Editing a minibinder against a GIY-YIG nuclease family protein

The target was a GIY-YIG nuclease family protein from Oscillospiraceae, with this sequence: MARTEHQKELLAAYRERPITGAVCAVTDTVSGRTLLLASPNPAGQRNRFQFAVSTDMPLHPAMAADWRAHGGAAFTFTQLETLEKKPDQTDRQFQEELELLRDIWRERLAAEGKEFYR

The starting design was a minibinder of 75 residues: ERVDAADAGMSPEDVATARYLYERMKELAARFYGISGEEFESLFSEREMRRIYRSDPRARRRLFRRYLRAAAAAR

Computed backbone of the complex, before any changes:
Amino acid sequence: MARTEHQKELLAAYRERPITGAVCAVTDTVSGRTLLLASPNPAGQRNRFQFAVSTDMPLHPAMAADWRAHGGAAFTFTQLETLEKKPDQTDRQFQEELELLRDIWRERLAAEGKEFYR
Amino acid sequence: ERVDAADAGMSPEDVATARYLYERMKELAARFYGISGEEFESLFSEREMRRIYRSDPRARRRLFRRYLRAAAAAR
């Protein structure tokens, strides 16, 4: 028996769900220094950050001194801007567009006096 | 006479990706710096993008930022 028209519509909608990436910022609230990340999977990136805090292991080696001095709980994870992947983008194209967006955010934040771990 | 070095040794996929990213750069330049597509093209051509596409991604992004700053300053 063929799938119902409703089942076909549900499967099509599921397969066409948009993929959303983000430029993420991990900030030490004590020093104000920030690590910017171009993440095609921000939920996964947030989980990695939460794991780093729970295990008291710096998310990135460049953060180690501040992590040691202030503790992982002093750091925050935010998304500066989201970006939807277009149906005709390859994963490579999407990643590179996220990296372009991250670099623009870095320039804007640097002009405001923000300091970065990298 | 010279063979276009921008396309030398590039797969069709690499050429298509470079063109795609060039259009995204124009969109981002317009969105964040108010640079028209024509203005962007006068400072950073698609052919130049294809030429540098195979370089290190850091070098490519540094050139993009440099051109955006130059275009913004020229406004």

Every structure and binding change described here was predicted by computer, not measured.

Round 1 made p.Arg61Lys/p.Arg69Asn on the template, meaning the best design so far, initially the starting one. On binder helix 4, Arg61 had formed salt bridges with the target's Glu99 and Asp103, and Arg69 with its Glu107. The edits seemed to hurt predicted binding and were dropped. The variant could not be placed reliably, but lysine's shorter reach and asparagine's lack of charge may have weakened those pairings.

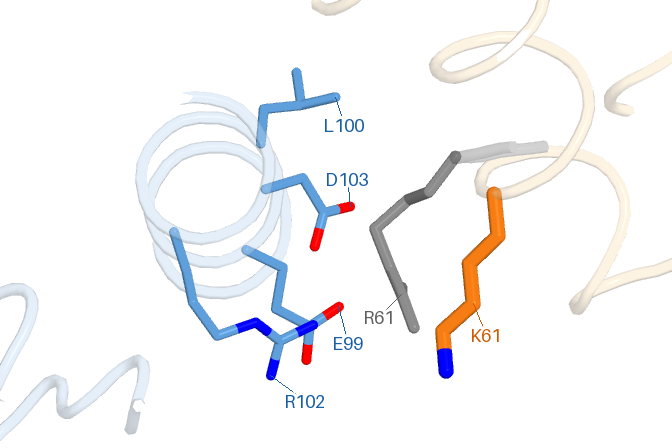
Here p.Arg61Lys appears with the old side chain gray, the new one orange, and target residues Glu99, Leu100, Arg102 and Asp103 blue. The close-ups each come from a single predicted structure, whose polar contacts are dashed; only those that persist from model to model count as bonds in the text.

Round 2 tried p.Leu28Ile/p.Phe32Leu/p.Arg65Lys/p.Arg69Tyr. On binder helix 1, Leu28 and Phe32 together had covered the target's Leu100, Leu101, Ile104 and Arg108, while both arginines paired with its Glu107. The predicted effect on binding was strongly unfavorable, and the template stayed. No dependable complex emerged. A reshaped, smaller hydrophobic surface plausibly fitted less well, though the arginine edits could also have been responsible.

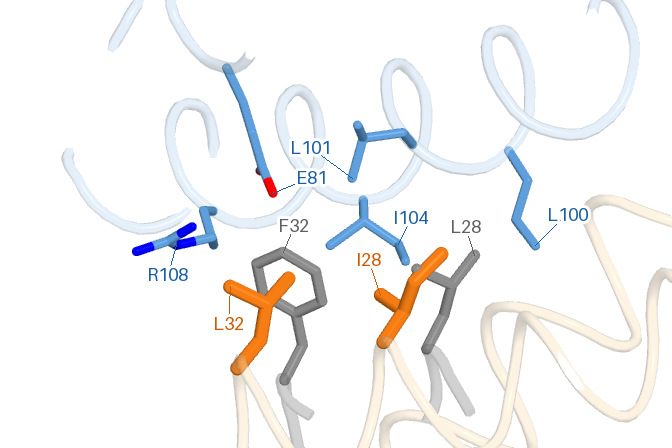
The edits p.Phe32Leu/p.Leu28Ile are shown with the target's Leu100, Leu101, Ile104 and Arg108.

Round 3 brought p.Thr17Gln/p.Tyr20Gln/p.Phe32Asp/p.Arg65His. The binder's Thr17 and Tyr20 had rested on target Gln93, with Tyr20 also hydrogen bonding to Gln89; Phe32 lay on the hydrophobic patch, and Arg65 bridged target Asp103 and Glu107. Afterward, the binder was expected to bind far more loosely, and the edits were discarded. Its position was uncertain, but putting a charged aspartate against leucine and isoleucine is usually costly.

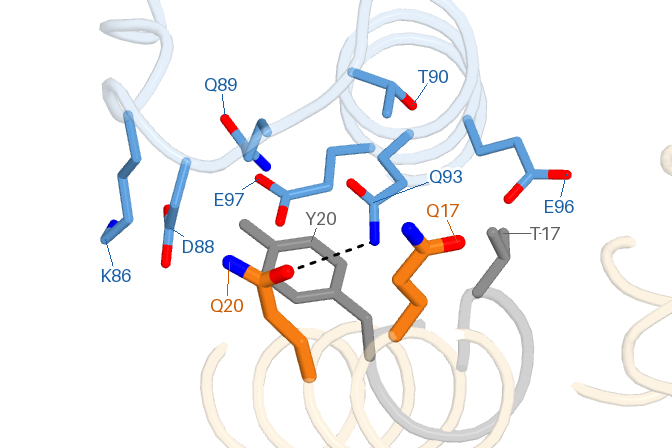
The edits p.Tyr20Gln/p.Thr17Gln appear near the target's Gln89, Gln93, Glu96 and Glu97.

Round 4 was p.Arg31Ala/p.Phe64Tyr. Binder Arg31 had paired with target Glu81, and Phe64 had leaned on target Leu100 and Ile104. In the prediction, this variant performed worse than the template and was set aside. Without a reliable structure, we can only suspect the missing charge, or a new hydroxyl in greasy surroundings.

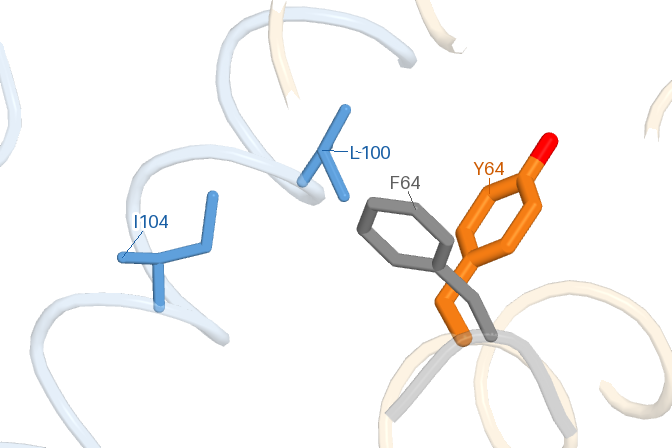
The edit p.Phe64Tyr is drawn beside the target's Leu100 and Ile104.

Round 5 introduced p.Thr17Ala/p.Glu27Arg/p.Glu38Ser/p.Glu46Arg. Only Thr17 had touched the target consistently, at Gln93. The set appeared to harm modelled binding and was not kept. The new contacts were unresolved; either the smaller side chain at 17 or the shift toward positive charge might have mattered.

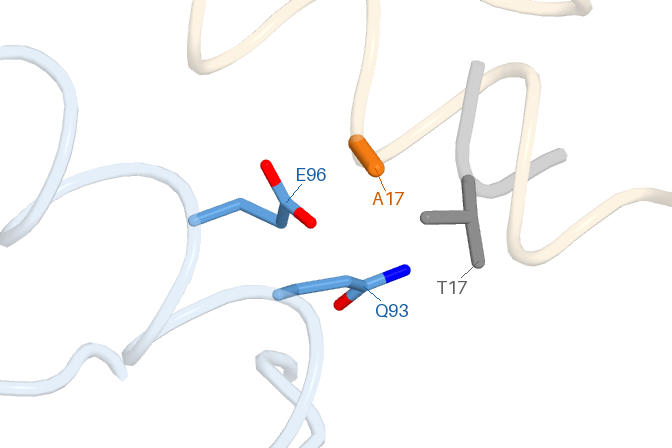
The edit p.Thr17Ala is shown with the target's Gln93 and Glu96.

Round 6 tested p.Phe32Thr/p.Arg61Pro, replacing the ring on the target's hydrophobic patch and the arginine paired with its Glu99 and Asp103. The computed verdict was unfavorable, so the template stood. There was no trustworthy placement, but threonine offers less surface for packing, and proline both removes the charge and can distort a helix.

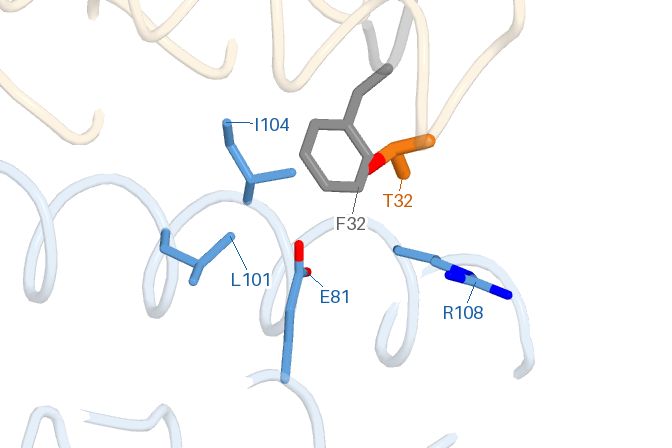
The edit p.Phe32Thr appears with the target's Leu101, Ile104 and Arg108.

Round 7 made p.Arg31Leu/p.Tyr33Arg/p.Arg61Glu. The two binder arginines had engaged target Glu81, Glu99 and Asp103, while Tyr33 only grazed target Ile104 and Glu107. After these edits, predicted binding was much looser, and they were dropped. The geometry was unclear, although a glutamate at 61 would probably repel the acids that arginine had attracted.

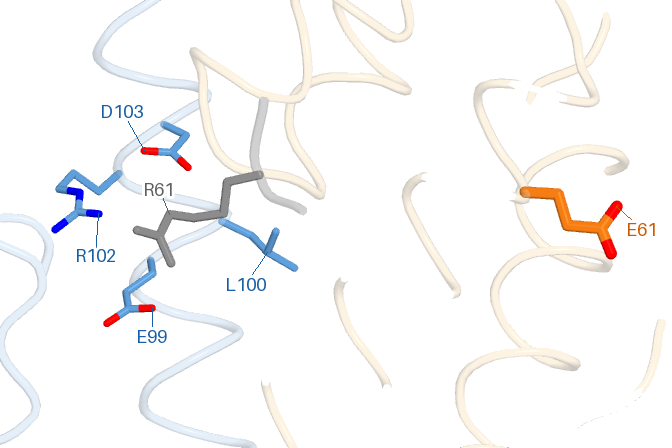
The edit p.Arg61Glu is shown near target Glu99, Arg102 and Asp103, with the variant laid onto the earlier design's pose.

Round 8 tried p.Arg19Ala/p.Tyr33Phe, both on binder helix 1. Arg19 had no lasting target contact, and Tyr33 had just brushed target Ile104 and Glu107. This variant was predicted to outperform the template, and replaced it. Phe33 now packed against target Ile104, while binder Arg61 stopped packing against target Glu99. Losing the hydroxyl probably suited the ring to its hydrophobic neighbor, though the two edits were never separated.

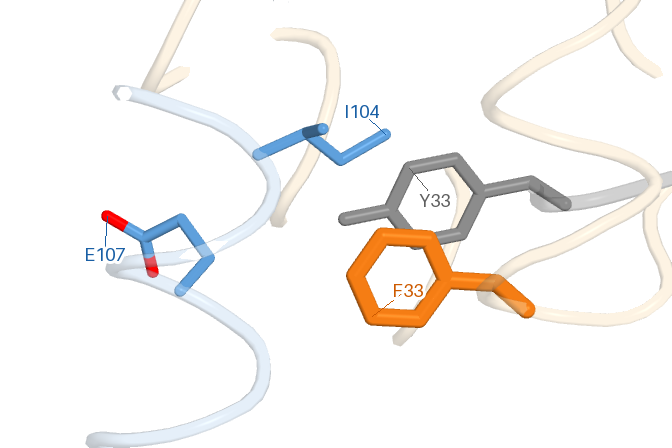
The edit p.Tyr33Phe is drawn with the target's Ile104 and Glu107.

Round 9 brought p.Leu28Val/p.Phe32Ile/p.Arg60Met/p.Leu68Arg. The binder's Leu28, Phe32 and Leu68 had converged on target Ile104, and Arg60 had paired with target Glu96. The edits seemed to hurt predicted binding badly and were discarded. No clear binding mode remained. Shrinking two hydrophobic side chains and charging a third may have dismantled the cluster around that isoleucine.

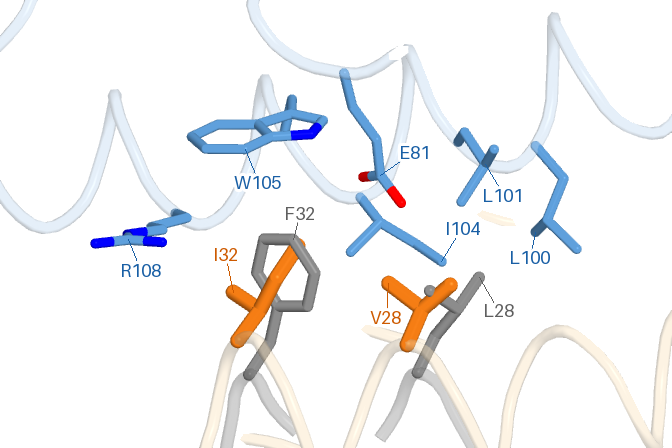
The edits p.Phe32Ile/p.Leu28Val appear with the target's Leu100, Leu101, Ile104 and Trp105.

Round 10 was p.Leu21Val/p.Arg31Lys/p.Phe32Leu/p.Phe33Ile. Along binder helix 1, Leu21 had touched target Glu96, Arg31 had bridged to Glu81, and both rings had met Ile104. The computed assessment was strongly unfavorable, leaving the template unchanged. No contacts could be assigned. Each edit preserved chemical class, which suggests that size and shape mattered too.

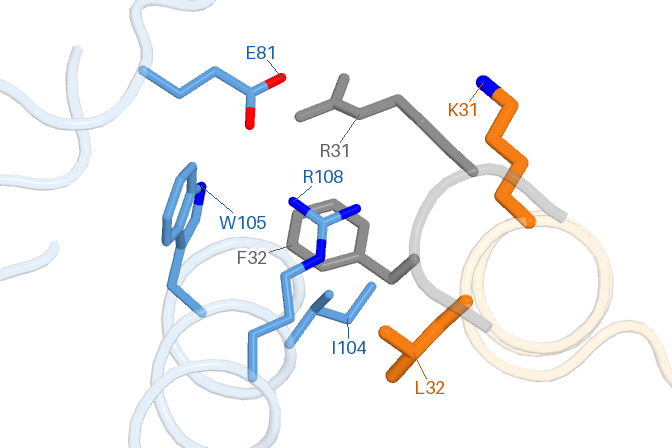
The edits p.Phe32Leu/p.Arg31Lys are shown with the target's Glu81, Ile104, Trp105 and Arg108.

Round 11 introduced p.Leu28Ile/p.Arg31Ser/p.Tyr53Glu/p.Arg69Leu. Leu28 had sat on the target's hydrophobic patch, the arginines had paired with its Glu81 and Glu107, and Tyr53, on helix 3, had skimmed its Glu96. The resulting binder was expected to hold far more weakly and was not kept. It had no convincing placement, but removing positive charges and adding a negative one likely suited this acidic surface poorly.

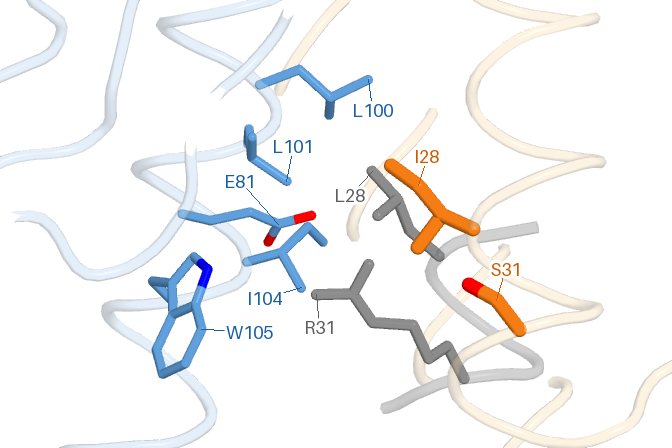
The edits p.Leu28Ile/p.Arg31Ser appear beside the target's Glu81, Leu100, Leu101 and Ile104.

Round 12 tested p.Thr17Asn/p.Ser55Gln/p.Ala71Phe. Thr17 had packed against and hydrogen bonded to target Gln93; Ser55, in a loop, and Ala71, on helix 4, had no regular target partner. In the prediction, the variant performed far better than the template and took its place. Asn17 kept the hydrogen bond, and the other two stayed out of contact. Binder Leu21, Phe32 and Arg61 gained packing against target Leu100, Leu101 and Asp103, respectively, while binder Tyr20 let go of target Glu97. The interface may have settled more snugly, but no single edit can take the credit.

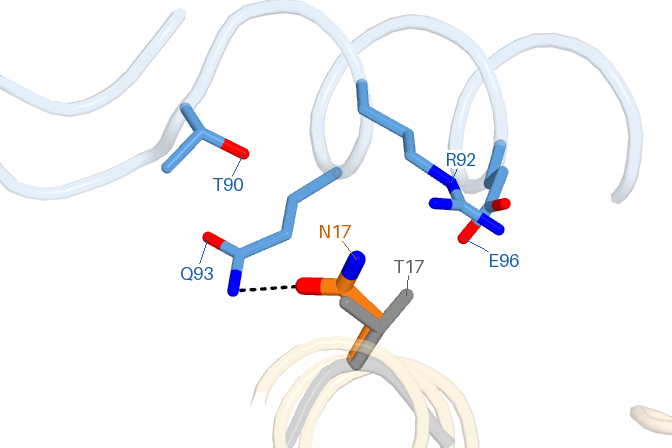
The edit p.Thr17Asn is shown near target Arg92, Gln93 and Glu96, with the earlier binder laid onto the variant's pose.

Round 13 made p.Arg2Pro/p.Glu46Pro, in the binder's opening loop and helix 3, where neither residue had held a target contact. The pair seemed not to matter for predicted binding, so the template stayed. Neither proline engaged the target, which may be why they were tolerated.

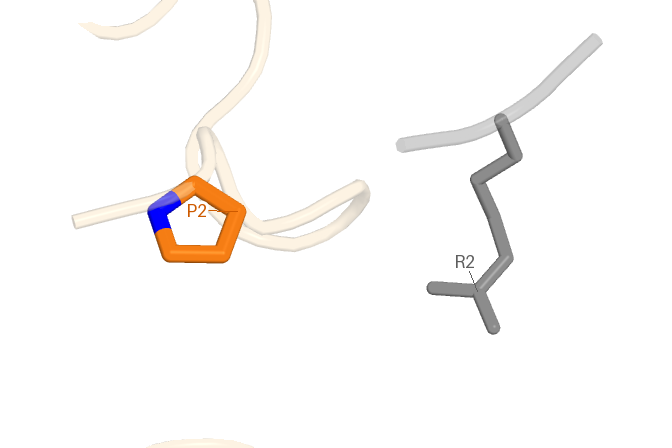
The edit p.Arg2Pro appears with the earlier binder laid onto the variant's pose and no target residue near enough to draw.

Round 14 tried p.Arg2Pro/p.Ala29Val/p.Gly37Pro/p.Met49Phe, spread over the opening loop and first three helices, all without persistent target contacts. The predicted effect was favorable, and this became the template. The new residues also stayed off the target, so contacts did not explain the gain. A stiffer or better packed binder is one possibility.

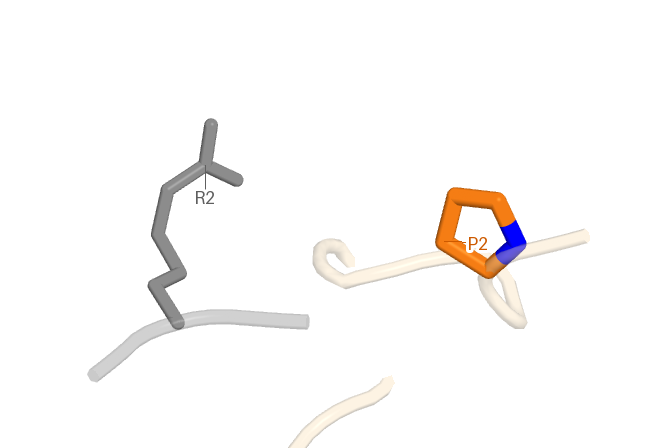
The edit p.Arg2Pro is shown, too far from the target for any of its residues to appear, with the earlier binder overlaid on this variant's pose.

Round 15 brought p.Ser42Arg/p.Phe44Leu/p.Glu46Pro/p.Phe64Ile. None of these binder residues, by now not even Phe64, had touched the target steadily. Afterward, the binder was expected to bind about as before, and the edits were not carried forward. Ile64 lightly met target Leu100, and binder Leu68 lost its packing against target Glu107. Apparently this template did not depend on a ring at 64.

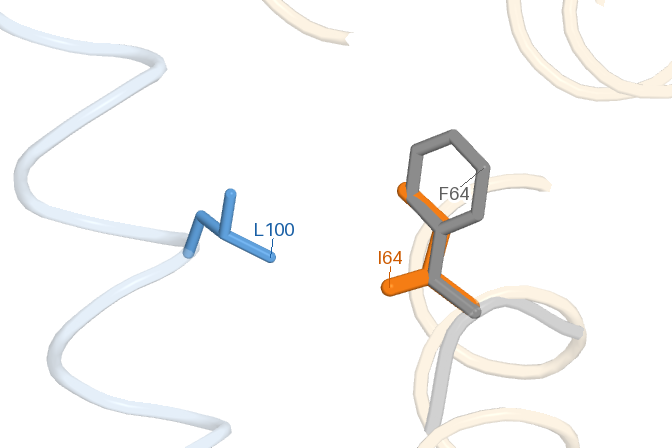
The edit p.Phe64Ile is drawn beside the target's Leu100.

Round 16 was p.Tyr53Asn/p.Arg61Lys/p.Arg65His. Tyr53 had hydrogen bonded to target Arg92 and Glu96, while Arg61 and Arg65 formed salt bridges with target Asp103 and Glu107, respectively. As modelled, the variant did worse than the template and was dropped. Asn53 lost contact, both salt bridges vanished, and Lys61 remained near the like charge of target Arg102, although His65 still touched target Asp103. Binder Asn17 and Tyr20 also changed partners. The shorter side chains probably could not reach far enough.

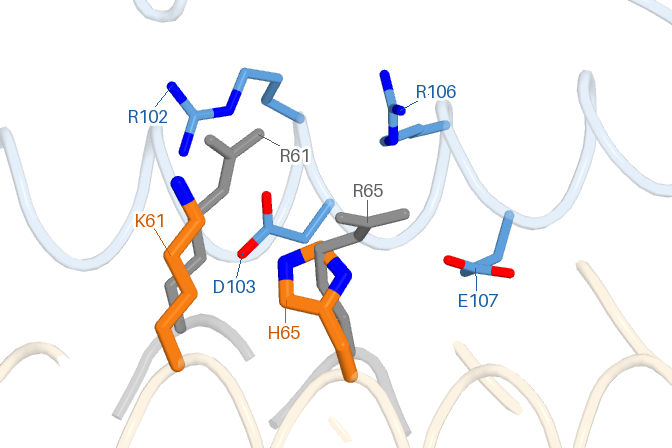
The edits p.Arg65His/p.Arg61Lys appear with the target's Arg102, Asp103, Arg106 and Glu107.

Round 17 introduced p.Asn17Ser/p.Arg31Met/p.Leu68Pro. Asn17 had hydrogen bonded to target Gln93, Arg31 had paired with target Glu81, and Leu68 had lain against target Asp103, Ile104 and Glu107. The edits appeared to damage predicted binding severely and were discarded. Ser17 made only glancing contact, Met31 and Pro68 made none that lasted, and the binder shifted, bringing its Phe64 onto target Ile104 and Glu107. A proline within helix 4 and the lost salt bridge were both plausible causes.

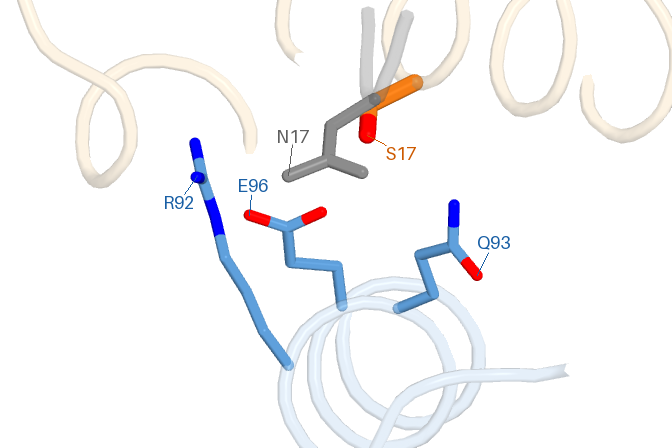
The edit p.Asn17Ser is shown with the target's Arg92, Gln93 and Glu96.

The best design overall came from round 14 and was predicted to bind far better than the start, with a confidently modelled interface. It carried p.Arg2Pro/p.Thr17Asn/p.Arg19Ala/p.Ala29Val/p.Tyr33Phe/p.Gly37Pro/p.Met49Phe/p.Ser55Gln/p.Ala71Phe, giving this sequence: EPVDAADAGMSPEDVANAAYLYERMKELVARFFGISPEEFESLFSEREFRRIYRQDPRARRRLFRRYLRAFAAAR

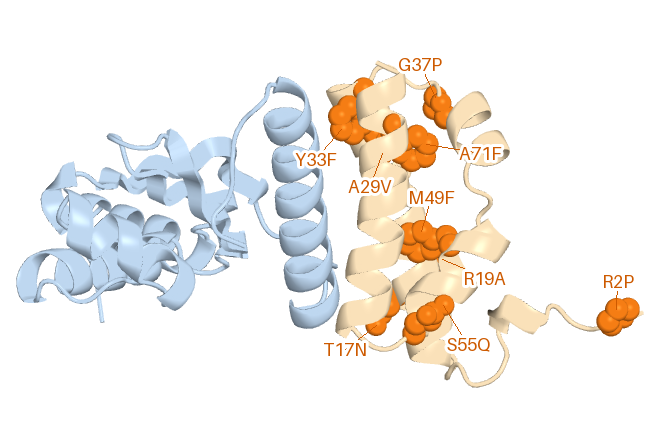
The whole final complex shows the target in pale blue, the binder in pale orange, and side chains that differ from the start as orange spheres.

So what did this target want? The predictions favored a hydrophobic cluster against the target's helical Leu100, Leu101 and Ile104, built from binder leucines at 21, 28 and 68, methionine at 25, and phenylalanines at 32 and 33. Around it, they favored long, positive arginines at 31, 61 and 65, facing target Glu81, Asp103 and Glu107. At the polar end, binder Asn17, Tyr20 and Tyr53 supplied hydrogen bonds, and the unedited Asp14 paired with target Arg92. Changes away from the interface could help as well.

Because edits always came in groups, each preference is an inference. Still, the predictions consistently disfavored variants that removed the ring at binder position 32, put isoleucine or valine at 28, placed a charge or proline at 68, or replaced those three arginines, even with lysine.